Interviewer: What is the target, and where does the binder sit?

Designer: The target is NAD kinase from Syntrophomonas wolfei. The binder, an antibody Fv, sits against a patch of beta strands and nearby loops. All structures and binding outcomes here are computed, not measured.

Interviewer: The target sequence is: MKIILVNNRFKENTEKKAQEIAGQLSALNVEVIIDNGLDEPYAGTVDFIMVLGGDGTMLRAARRYGQRAIPVLGVNMGTVGFLSNIEINELAEYLPLILREEYSLEARMMLEVAVFQQQSLLTRVFCLNELLLRSNSPRMLSFALEISGQKLEPYRGDGLIVSTTTGSTAYSLSAGGPIADPQLDAFIVTPVASHIINKRPLVVSPEREISLHLLEEREAIIGIDGQIKMDFGAENRVLIKRAPHPLLMVNLKAKPFFTSIDRSLQRQ

The starting binder is: VH: QVQLQQWGAGLLKPSETLSLTCAVYGGSFSGYYWSWIRQPPGKGLEWIGEIYDEGSTNYNPSLKSRVTISVETSKNQFSLKLSSVTAADTAVYYCAREGFLHWTPYGMDVWGRGTLVTVSS VL: DIEMTQSPDSLAVSLGERATINCRSSQSVLYRSFNKNYLAWYQQNPGQPPKLLIYWASTRESGVPDRFSGSGSGTDFTLTISSLQAEDVAVYYCQQYYTTPRTFGQGTKVEIK

How do they meet?

Designer: Numbering runs sequentially along each chain, without an antibody scheme. Light-chain loops cover target S120, L122, T123, M230 and D231, while heavy-chain loops reach target L121, R124 and the loop around E40.

Interviewer: I need a binder at least as good as the start. Does the mutant with light-chain Y31L, S33Q and Y38I clear that bar?

Designer: No, it is predicted to fall short. Originally, both tyrosines rest against target L122, and light-chain Y38 hydrogen-bonds to its backbone. Light-chain S33 touches target M230 and bonds to the backbone of target D231. The mutant has no reliable pose, so its contacts are unknown. Losing two rings and their hydroxyls may hurt, but no single substitution can be blamed. The start remains the working design.

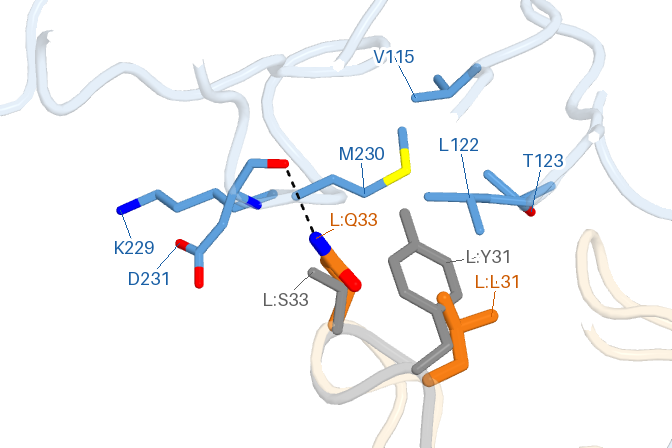
Light-chain S33Q and Y31L near target L122, T123, M230 and D231, with old side chains gray, new ones orange and target residues blue. These views use one predicted model apiece and draw its polar contacts as dashes; a bond that most other predictions lack is treated as absent in the text.

Interviewer: Is heavy-chain D53H and F100L with light-chain F34Y an upgrade?

Designer: Yes, a large predicted upgrade, and it becomes the working design. Light-chain Y34 keeps the ring against target T123 and M230 and adds a hydrogen bond to T123. Heavy-chain L100 only grazes target L121 and R124, where phenylalanine packed, and heavy-chain position 53 makes no lasting contact either way.

Nearby, heavy-chain T104 gains a hydrogen bond to target T123 and heavy-chain P105 settles against target L121, while heavy-chain G31 and W103 lose contacts. The smaller leucine may let its loop reseat, though this mutant cannot separate the substitutions.

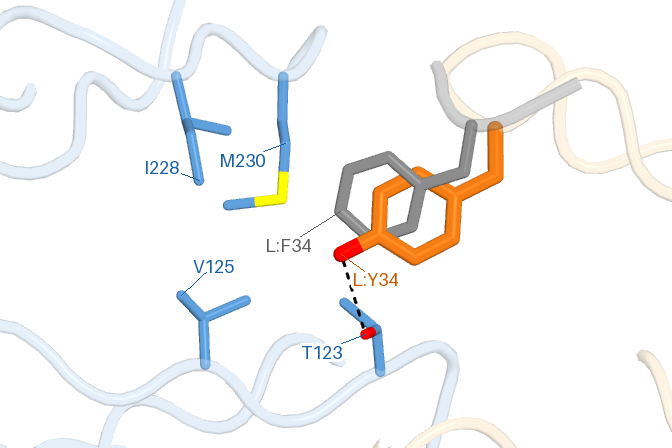
Light-chain F34Y beside target T123, V125, I228 and M230.

Interviewer: With heavy-chain S56D, L101T and H102K, does the binder become less sticky?

Designer: Yes, it is modelled as less sticky, so none is kept. Heavy-chain H102 packs against target E40 and hydrogen-bonds to it. Lysine retains only the packing, despite its complementary charge. The other two positions stay out of steady contact. Heavy-chain T104 and P105 also lose their new contacts, which gains at heavy-chain W103 and light-chain Y31 apparently fail to offset.

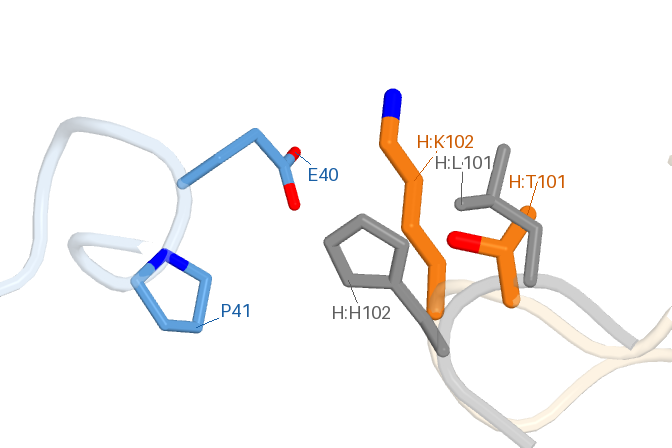
Heavy-chain H102K and L101T with target E40 and P41.

Interviewer: Is binding preserved with heavy-chain S56D and light-chain Q27K?

Designer: Yes, predicted binding is essentially preserved. Neither position engages the target before or after, which may be why the new charges matter little. Light-chain T99 picks up a hydrogen bond to target Q118 without evident benefit. The working design stands.

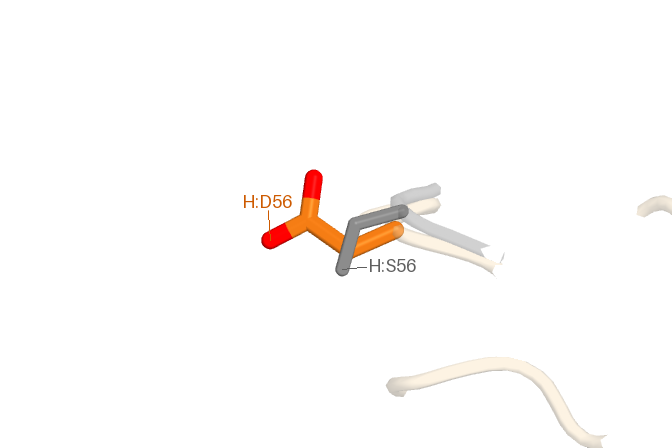
Heavy-chain S56D, with no target residue close enough to draw.

Interviewer: Does heavy-chain L101K at least match the working design?

Designer: Yes, and it slightly surpasses it in the prediction, so it is carried forward. A greasy side chain in the third heavy-chain binding loop becomes a charged one, generally more comfortable in water. But neither holds a target contact, so the contacts don't explain the gain.

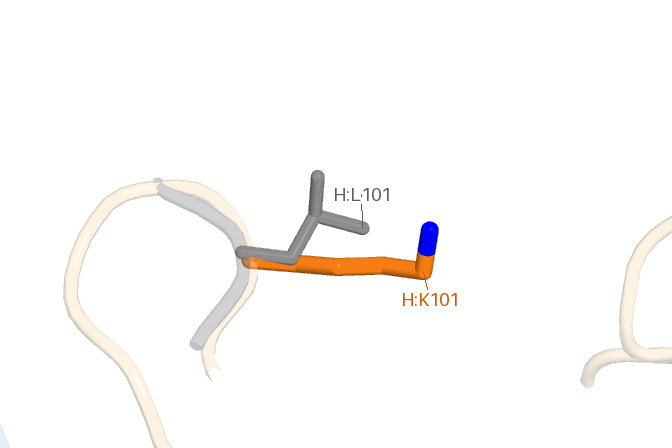
Heavy-chain L101K, with no target residue near enough to show.

Interviewer: Is heavy-chain H102Q an upgrade?

Designer: No, more of a predicted sidegrade, and it isn't kept. In this working design, histidine simply packs against target E40, and glutamine trades that for a hydrogen bond. Meanwhile, heavy-chain E54 loses both a salt bridge to target K241 and an unfavorable approach to target E209, changes that may cancel.

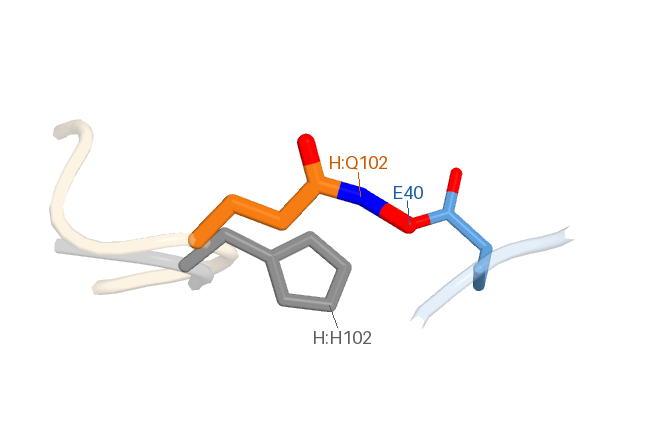
Heavy-chain H102Q beside target E40.

Interviewer: Do heavy-chain T57Q and light-chain R102N make the binder less sticky?

Designer: Yes, it is expected to be less sticky, and both are dropped. Light-chain R102 hydrogen-bonds to target S120, which the shorter asparagine hardly reaches. Heavy-chain P105 and light-chain T100 also lose packing, although light-chain Y97 and T99 gain hydrogen bonds. Heavy-chain position 57 has no stable contact either way, so losing arginine's reach is the likelier cause, though it isn't isolated.

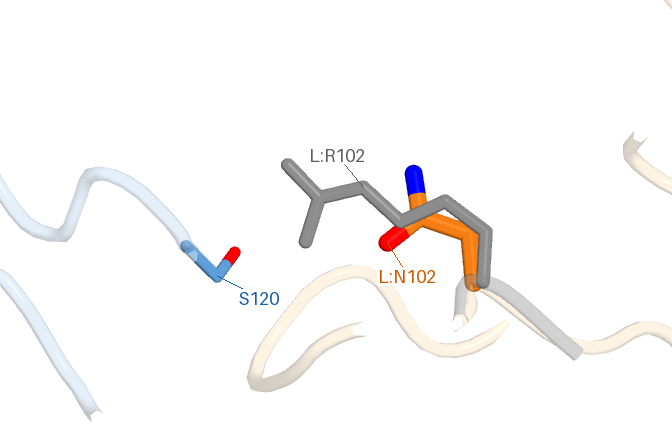
Light-chain R102N beside target S120.

Interviewer: Is binding preserved with heavy-chain S35T and S56D plus light-chain T100V?

Designer: Yes, computed binding is about the same. Light-chain T100 lies against target S120, and valine touches target Q119 as well. Neither heavy-chain position engages the target. The extra packing may be offset elsewhere, as heavy-chain P105 leaves target L122 and light-chain Y98 loses its hydrogen bond to target Q117. Nothing is adopted.

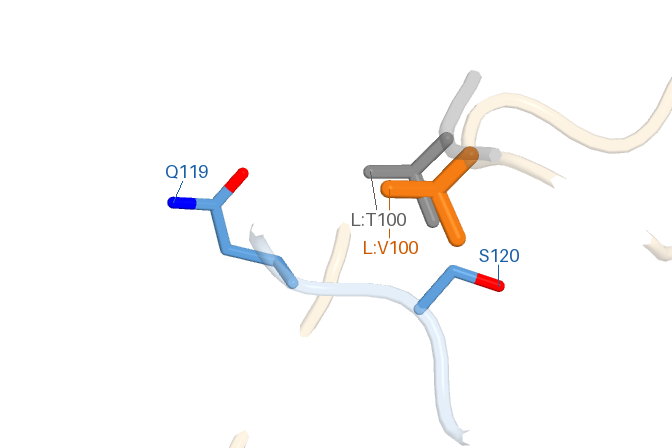
Light-chain T100V with target Q119 and S120.

Interviewer: Does heavy-chain S56D with light-chain N35Y clear the working design's bar?

Designer: Yes, it is predicted to match it, without replacing it. Neither position has a steady partner on the target, before or after, so the added charge and ring seem to find nothing to grip.

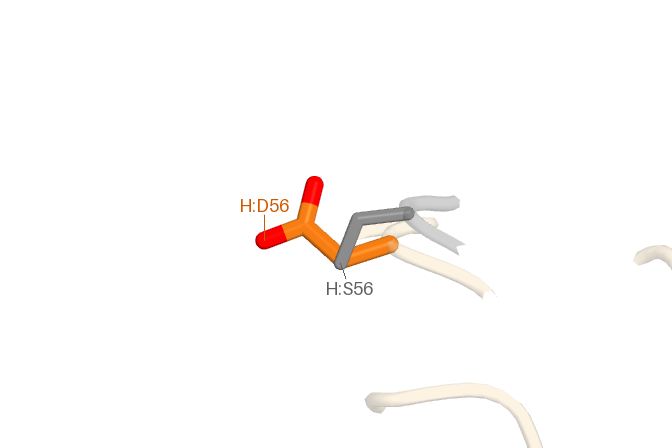
Heavy-chain S56D, with no target residue within drawing distance.

Interviewer: Is heavy-chain E50Q with light-chain T100L an upgrade?

Designer: Yes, a slight predicted upgrade, and both join the working design. Leucine spans target Q119 and S120, where threonine meets only S120, although heavy-chain N58 loses its hydrogen bond to the backbone of target Q119. Heavy-chain E50Q removes a charge without making a direct contact. Either could help, but valine reaches the same residues in a mutant with no gain, so broader packing alone is an uncertain explanation.

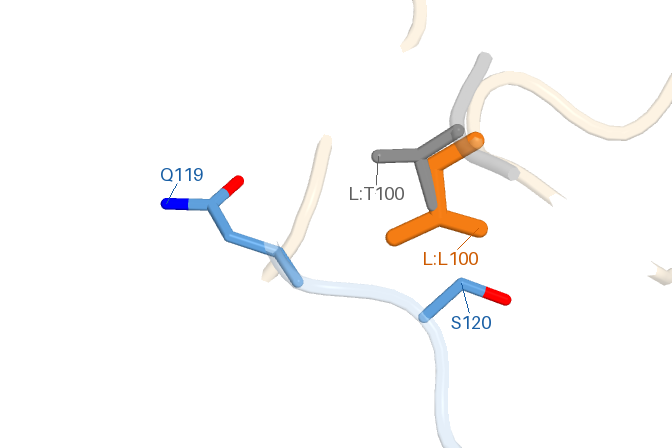
Light-chain T100L with target Q119 and S120.

Interviewer: With heavy-chain S56D and H102Q, is the binder less sticky?

Designer: No, it is modelled as equally sticky. Glutamine keeps the hydrogen bond that histidine makes here to target E40, but gives up packing against target E40 and P41. Heavy-chain position 56 remains out of contact. A neutral hydrogen-bond donor appears adequate opposite this glutamate. The working design is unchanged.

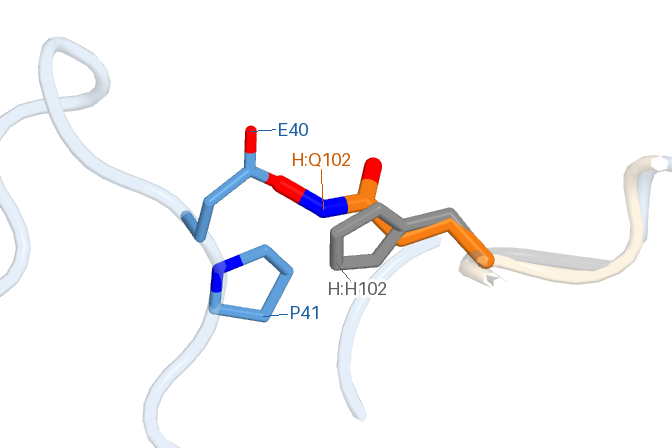
Heavy-chain H102Q with target E40 and P41.

Interviewer: Is binding preserved with heavy-chain Q50E and S56E plus light-chain L100T?

Designer: No, predicted binding is slightly reduced, so this mutant is set aside. It reverses the two substitutions just adopted: threonine loses leucine's contact with target Q119, and heavy-chain N58 regains its bond there. Heavy-chain E56 also puts a negative charge near target E209, where serine makes no contact. Repulsion may contribute, but the reversals alone could account for the loss.

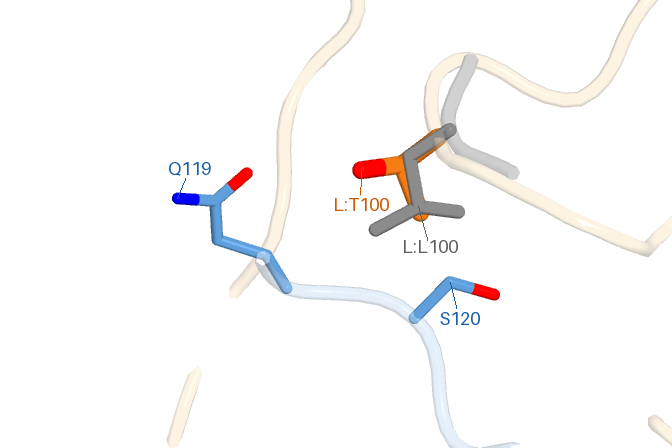
Light-chain L100T with target Q119 and S120.

Interviewer: Is light-chain Y34F at least as good as the working design?

Designer: Yes, it matches it in the prediction, though tyrosine stays. Phenylalanine loses the hydrogen bond to target T123 while still lying against T123 and M230. The hydroxyl therefore looks dispensable, suggesting that the earlier large gain owes more to heavy-chain D53H, F100L or both.

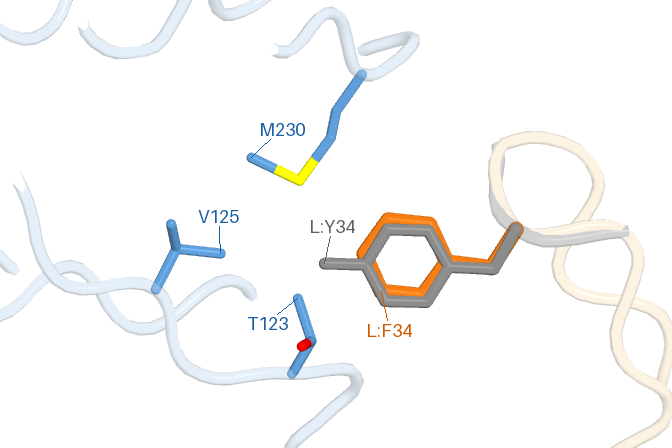
Light-chain Y34F beside target T123, V125 and M230.

Interviewer: Is light-chain S33N an upgrade?

Designer: No, it is a computed sidegrade, and serine stays. Both residues touch target M230 and hydrogen-bond to the backbone of target D231. The larger asparagine adds packing against D231, but light-chain Y34 loses contact with target M230, plausibly an even trade.

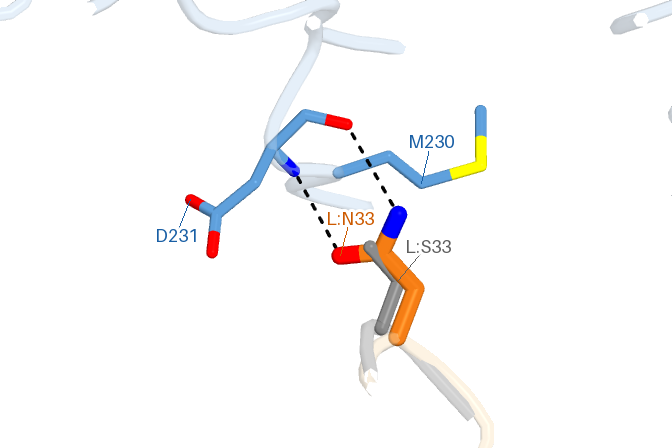
Light-chain S33N beside target M230 and D231.

Interviewer: Which design comes out best overall?

Designer: The one carrying heavy-chain E50Q, D53H, F100L and L101K with light-chain F34Y and T100L. It is predicted to bind far better than the start, and its interface is modelled with confidence. Its sequence is: VH: QVQLQQWGAGLLKPSETLSLTCAVYGGSFSGYYWSWIRQPPGKGLEWIGQIYHEGSTNYNPSLKSRVTISVETSKNQFSLKLSSVTAADTAVYYCAREGLKHWTPYGMDVWGRGTLVTVSS VL: DIEMTQSPDSLAVSLGERATINCRSSQSVLYRSYNKNYLAWYQQNPGQPPKLLIYWASTRESGVPDRFSGSGSGTDFTLTISSLQAEDVAVYYCQQYYTLPRTFGQGTKVEIK

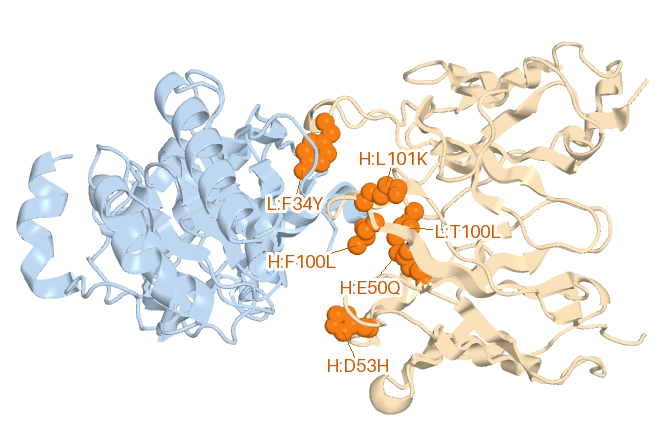
The whole final complex, with the target pale blue, the binder pale orange and side chains that differ from the start as orange spheres.

Interviewer: What does this target want from a binder?

Designer: The predictions favor packing and hydrogen bonds along the target strand from S120 to R124. Aromatic light-chain Y31, Y38 and Y98 surround target L122, and either tyrosine or phenylalanine at light-chain position 34 covers target T123 and M230. Target S120 takes a hydrogen bond from the long light-chain R102, with light-chain L100 packed alongside.

Heavy-chain Y33 and P105 cover target L121, heavy-chain T104 bonds to target T123, and heavy-chain Y52 and W103 hold target R124, though none of these is varied. At the edges, polar donors fit: histidine or glutamine at heavy-chain position 102, and serine or asparagine at light-chain position 33. The favored designs also carry heavy-chain H53, L100 and K101, so residues with little direct contact deserve attention.

The warnings all come from combined substitutions. With that caveat, the predictions favor avoiding aliphatic replacements for light-chain Y31 and Y38, a short side chain at light-chain position 102, lysine at heavy-chain position 102, and extra negative charge near target E209.